Side-chain substitutions in a minibinder against ribosomal protein bS6

The target was small ribosomal subunit protein bS6 from Bacillota.

Target sequence: MNKYETMFILKPELEEEAYDTLVERFKGILEGEGAEVTNVNRMGRRKLAYEVKKKFNEGYYVLFNYTGESRATDELERNFRISDDVIRYLFVKEEE

Starting binder sequence: DEEIIRTFKKYLRDLGRMAALLYFAEGIRDGKLSPEVQEELKRLAKEAGIDLDEMRRRFKYVSQ

A model of the two together, with the target as the first chain:
């Protein structure tokens, strides 16, 4: 069991319902791999201090805190990579 | 370089450590941070209780 924190940034032009759907889908992916999501912080649309890929100057920021095995993080990352709506993400592992 | 430092301070204050780490990591990847600026950002983060070197060792994935 490891503690993880992930921040992902969604396209800024989506509707609020789409943000809700995406957040629940990604949370469900973690839970489907046996992780426990301990915190969800939807920070909302924010201006980026500099452009991501020169195409975006803002994004919708979401933070998850969760505990689980590395396979949950790997599966979530795989899903971030294939999603056209996720423009940035990062994971930090708190404990080994 | 002053603009980079000012922006980092804003991220650190307003969005927290994950956004600050992302900004720092991207700046290094894109060659936007001189060694002097990198050290300044690390120092600023440490004043806020954040060790950027340790966090970079612990992060696993960053999408471009």
């Amino acid at each position: 069991m490891n503690k993880y924190e992930t921040m992902f940034i969604l396209k800024p032009e989506l509707e609020e319902e789409a943000y809700d759907t995406l957040v629940e889908r990604f949370k469900g992916i973690l839970e489907g791999e046996g992780a426990e999501v301990t915190n969800v912080n939807r920070m909302g649309r924010r201006k980026l201090a500099y452009e991501v890929k020169k195409k975006f100057n803002e994004g919708y920021y979401v933070l998850f805190n969760y505990t689980g095995e590395s396979r949950a993080t790997d599966e979530l990352e795989r899903n971030f990579r294939i999603s056209d709506d996720v423009i940035r993400y990062l994971f930090v592992k708190e404990e080994e | 370089d002053e603009e980079i430092i000012r922006t980092f301070k804003k991220y650190l204050r307003d969005l927290g450590r994950m956004a600050a780490l992302l900004y720092f990591a991207e700046g290094i990847r894109d060659g936007k941070l001189s060694p002097e600026v990198q050290e300044e950002l690390k120092r600023l983060a440490k004043e806020a209780g954040i060790d950027l070197d340790e966090m970079r060792r612990r992060f696993k994935y960053v999408s471009q």

All structures and binding effects described here were computed rather than measured.

Step 1. The M18D+Y61N variant was predicted to bind far worse than the starting design, the first reference. Binder M18 had nestled among target E5, T6, M7, L63, L90 and V92, while binder Y61 lay against target T73, E77 and F91. The variant could not be placed reliably on the target. A charge in a largely hydrophobic pocket and the loss of an aromatic ring were both plausible causes.

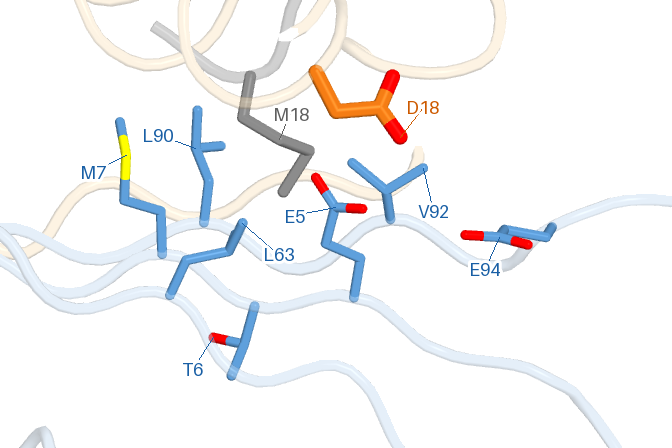
M18D near target M7, L63, L90 and V92, with the old side chain gray, the new one orange and target residues blue. Dashes in these pictures mark polar contacts in a single prediction; some don't hold up in repeat predictions, and the text doesn't count them.

Step 2. With L15F+A19M included, the binder was expected to track the reference closely. Position 15, in helix 1, still rested on target R46, and position 19, in helix 2, extended its reach from target M7 to M43 and Y61. Binder Y11 meanwhile lost its hold on target A49, perhaps offsetting those gains. The pair was not kept.

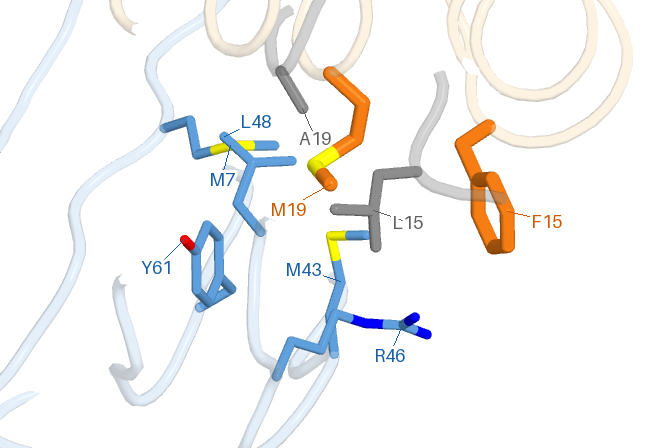
L15F+A19M beside target M7, M43, R46 and Y61.

Step 3. Incorporating Y61R left predicted affinity about the same. In the binder's strand, tyrosine had contacted target T73 and E77 and hydrogen-bonded to D74. Arginine formed salt bridges with target D74 and E77 and preserved the backbone hydrogen bond to F91. Charge pairing apparently compensated for the ring, and the reference stood.

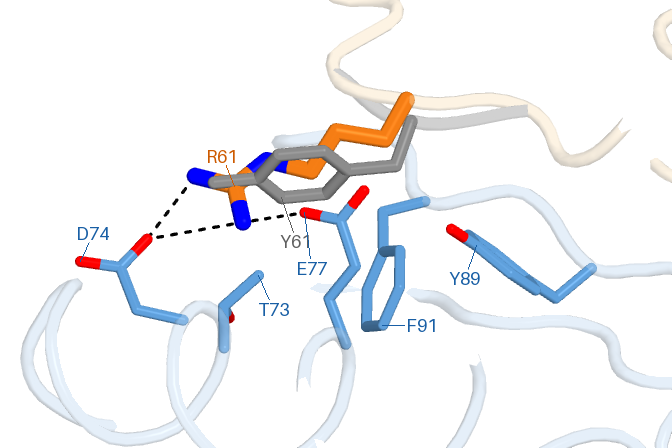
Y61R beside target T73, D74, E77 and F91.

Step 4. The binder carrying M18Y+Y61R fell far below the reference in modelled binding and was set aside. No dependable bound arrangement emerged. Because Y61R alone had been tolerated, M18Y was the likely cause: a rigid, bulky tyrosine presumably could not fit where flexible methionine had.

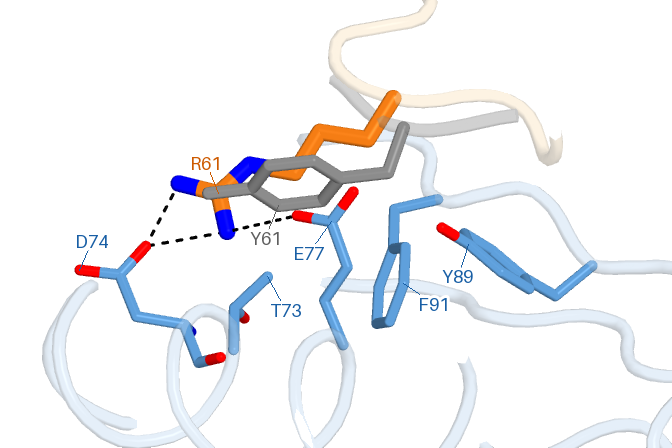
Y61R, one of the paired substitutions, near target D74, E77 and F91.

Step 5. With L22Y, the binder was predicted to grip the target about as well as the reference. This helix 2 position retained target M7, R88 and L90 and added I9 and A49, but binder E26 and S63 lost packing against target R88 and Y89, respectively. The exchange seemed even, and leucine stayed.

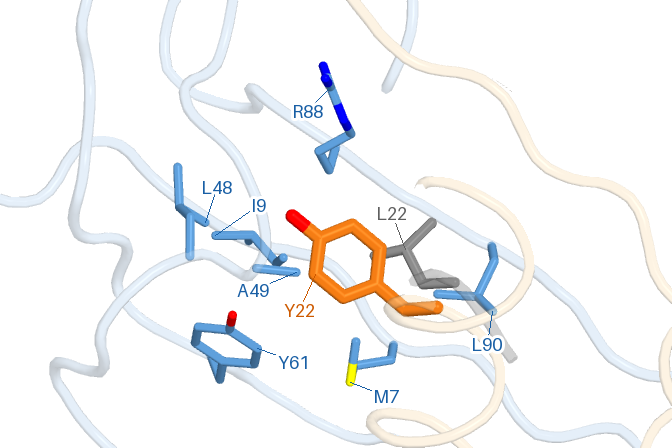
L22Y among target M7, I9, A49, R88 and L90.

Step 6. L22A likely left complex formation unaffected, according to the prediction. The binder shifted, so that alanine met target I9 and Y61 instead of M7 and L90, and its backbone hydrogen-bonded to target R88. Position 22 thus appeared to accommodate both larger and smaller side chains. The reference was unchanged.

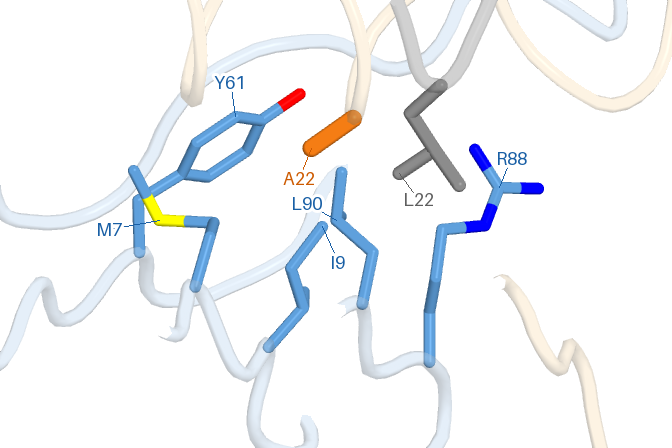
L22A among target M7, I9, Y61, R88 and L90.

Step 7. Against the target, the F59V variant performed far better in the computation and became the reference. In the loop before the binder's strand, phenylalanine had leaned on target V92, whereas valine lay against L90. Neighbouring binder R58 gained contact with target V92 and a salt bridge to E94, and binder Y11 moved from target A49 to L48. The smaller hydrophobic side chain may have let the loop settle more snugly on the target's strand.

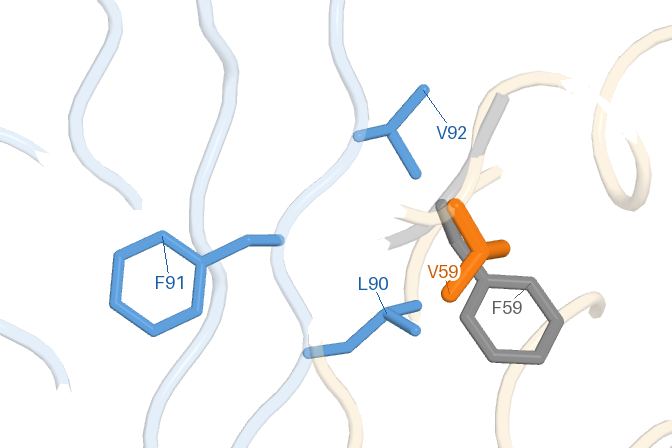
F59V beside target L90, F91 and V92.

Step 8. Once K60V was included, the binder was expected to outbind the reference, and the substitution was carried forward. Lysine had formed a salt bridge with target D74. Valine gave this up for packing against target F91 and K93, while keeping the backbone hydrogen bond to F91. Valine's β-branched side chain favors extended conformations, so it may also have steadied the binder's strand.

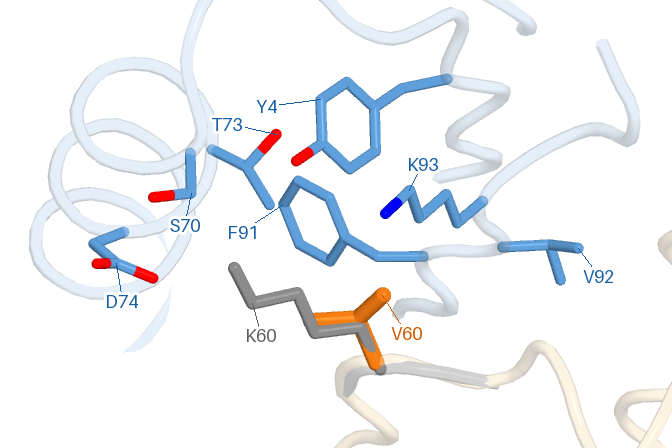
K60V near target D74, F91 and K93.

Step 9. Incorporating M18L reduced predicted affinity, so methionine was retained. Leucine still touched target E5, T6, M7 and L90 but no longer reached L63 or V92, and binder L22 lost contact with target L90. Hydrophobicity alone seemed insufficient here; the pocket probably suited methionine's long, unbranched shape.

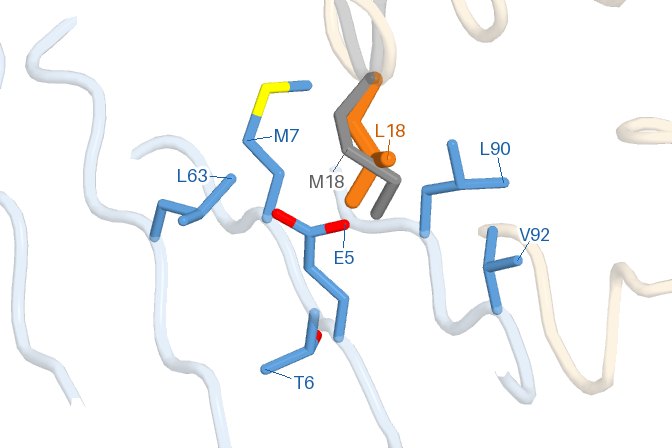
M18L among target E5, T6, M7, L63, L90 and V92.

Step 10. The binder carrying Y11I+A25L outperformed the reference in modelled binding and replaced it. In helix 1, isoleucine stayed against target L48 but lacked tyrosine's packing and hydrogen bond with target Y61. In helix 2, leucine just grazed target L90, where alanine had made no lasting contact. These contacts did not readily explain the gain, and neither substitution could be credited alone.

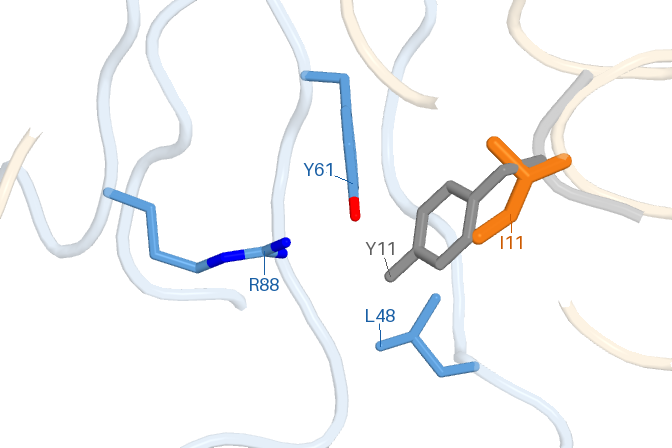
Y11I near target L48, Y61 and R88.

Step 11. With Y23F, the predicted grip on the target was about the same, and the reference stood. The helix 2 ring moved from target Y50 to V52, while binder R29 came near the like-charged target K53. The tyrosine hydroxyl appeared dispensable.

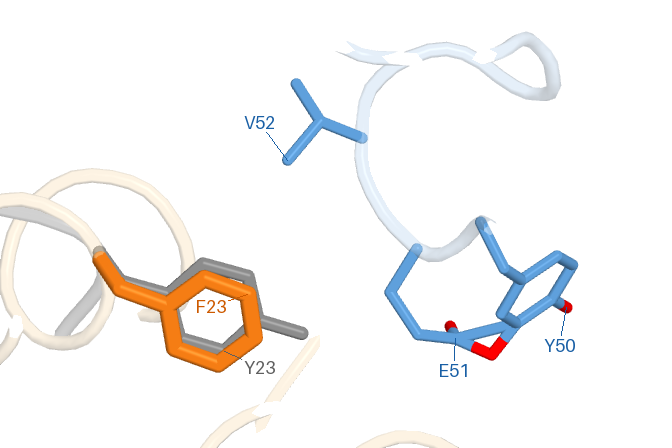
Y23F beside target Y50, E51 and V52.

Step 12. E3Y+M18F was predicted to disfavor complex formation and was not kept. Position 3, in helix 1, went from brushing target E51 to resting on V52. Phenylalanine at position 18 lost target T6 and L63, and binder R17 lost its salt bridge to target E94. A poor fit at position 18 would agree with earlier steps, although the two substitutions were not separated.

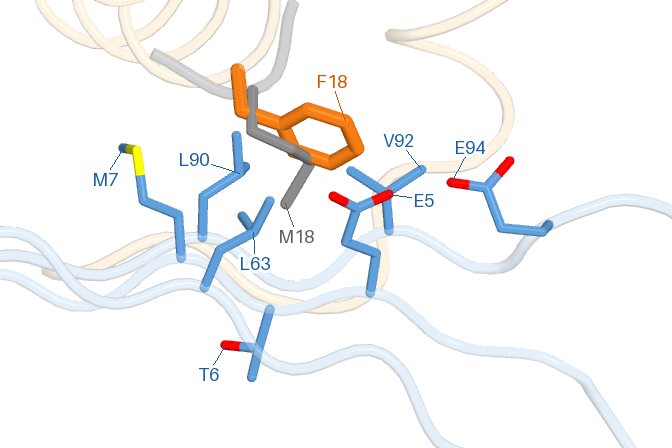
M18F among target T6, M7, L63, L90, V92 and E94.

Step 13. The Y23S variant performed on par with the reference in the prediction and was not adopted. Serine gave up the ring's contact with target Y50 and found no stable replacement, suggesting that this contact contributed little.

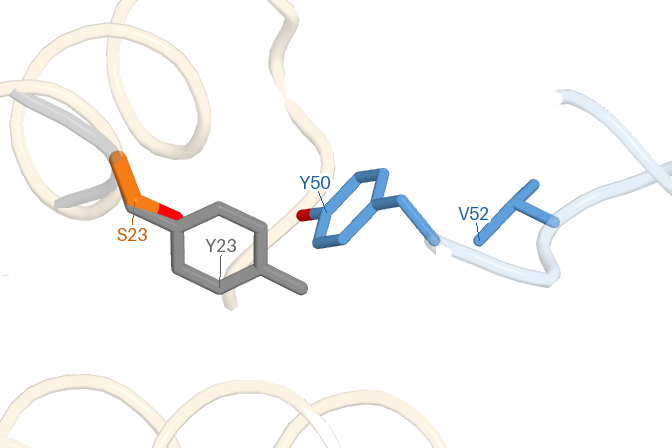
Y23S near target Y50 and V52.

Step 14. With L21Q included, the binder was expected to stay level with the reference. Glutamine lay against target L90 as leucine had, and binder L15 and M55 picked up target M43 and V92, respectively. This helix 2 site may have been exposed enough to accept a polar amide. Leucine was retained.

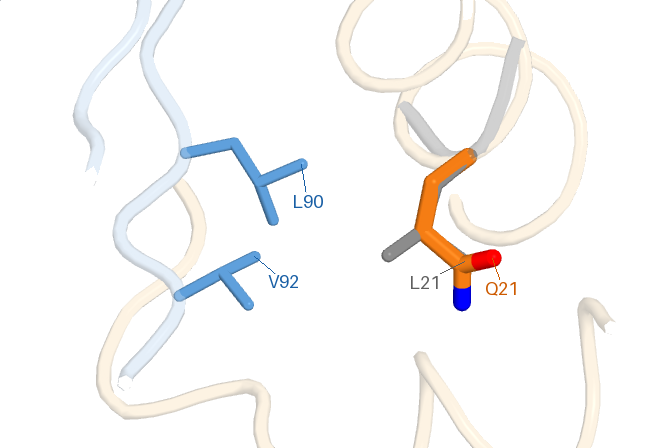
L21Q beside target L90 and V92.

Step 15. Incorporating E3L did not appreciably alter computed affinity, and the reference remained. Glutamate had only skimmed target E51, and leucine only skimmed Y50, as would be expected of a peripheral position with little use for either charge or hydrophobicity.

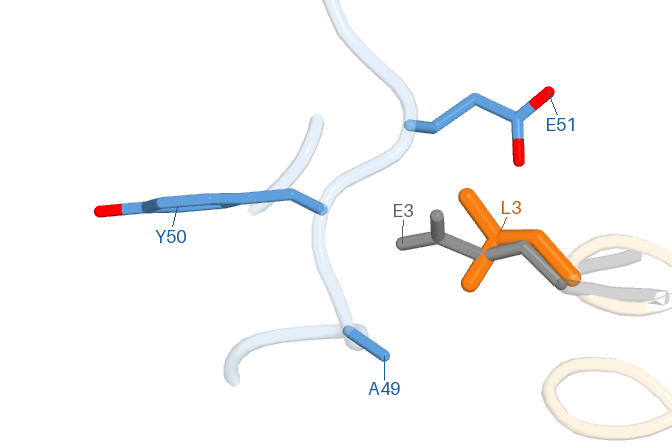
E3L near target A49, Y50 and E51.

Step 16. The binder carrying Y23E matched the reference in predicted binding and was not carried forward. Glutamate replaced ring packing with a hydrogen bond to target Y50 and a salt bridge to R88. Binder E3 also gained hydrogen bonds to the target backbone, but binder K32 approached the like-charged target K55. That repulsion, or the cost of stripping water from polar groups, may have cancelled the gains.

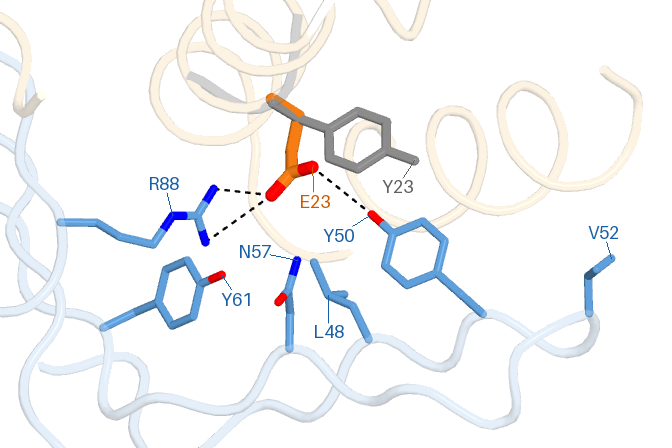
Y23E near target Y50, V52 and R88.

Step 17. With R56E, the modelled grip was about the same, and arginine stayed. Neither side chain at this helix 4 position made persistent contact with the target, which probably explained why reversing the charge mattered so little.

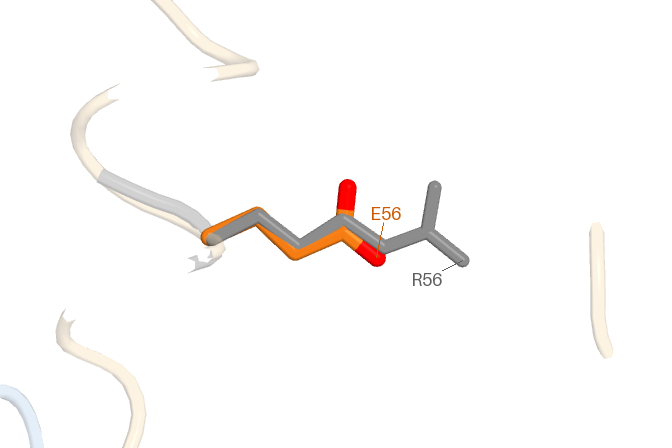
R56E, with no target residue close enough to be drawn.

Step 18. K32L was computed to leave complex formation essentially unaffected and was not kept. Lysine in this binder loop had hydrogen-bonded to target Y50, whereas leucine found no regular partner. The bond was presumably worth little in competition with water.

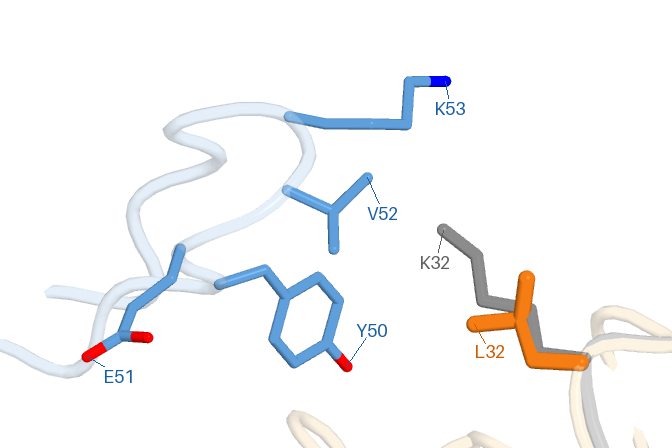
K32L near target Y50, E51, V52 and K53.

The best design overall carried Y11I+A25L+F59V+K60V. It was predicted to bind far better than the starting design, with a confidently modelled interface.

Final binder sequence: DEEIIRTFKKILRDLGRMAALLYFLEGIRDGKLSPEVQEELKRLAKEAGIDLDEMRRRVVYVSQ

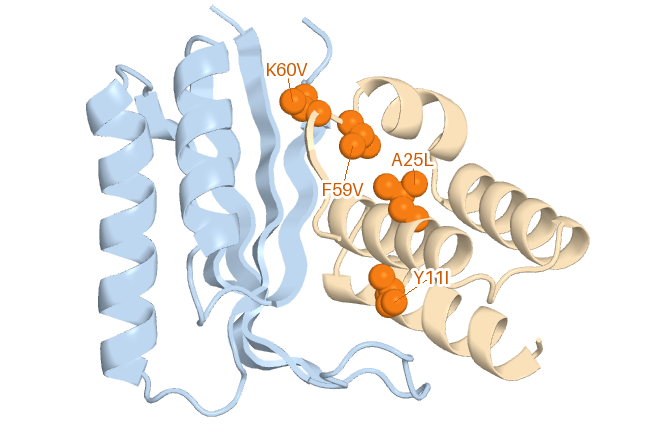
The final complex, with the target pale blue, the binder pale orange and side chains that differ from the start shown as orange spheres.

Taken together, the predictions favored methionine at binder position 18, reaching into the pocket around target M7, L63, L90 and V92. They also favored compact valines at binder positions 59 and 60, where the binder entered a strand paired with target Y89 to K93. Binder position 61 accepted tyrosine or arginine opposite target D74 and E77, and the aliphatic binder pair I11 and L25 was preferred in combination. Binder R17, E26 and R58 supplied salt bridges, although their importance was not tested.

The changes to avoid were those at binder position 18: leucine lowered predicted affinity, and every variant with a charged or aromatic residue there also fared worse. Binder positions 3, 21, 22, 23, 32 and 56 tolerated the single substitutions tried, and extra contacts at these sites brought no predicted advantage.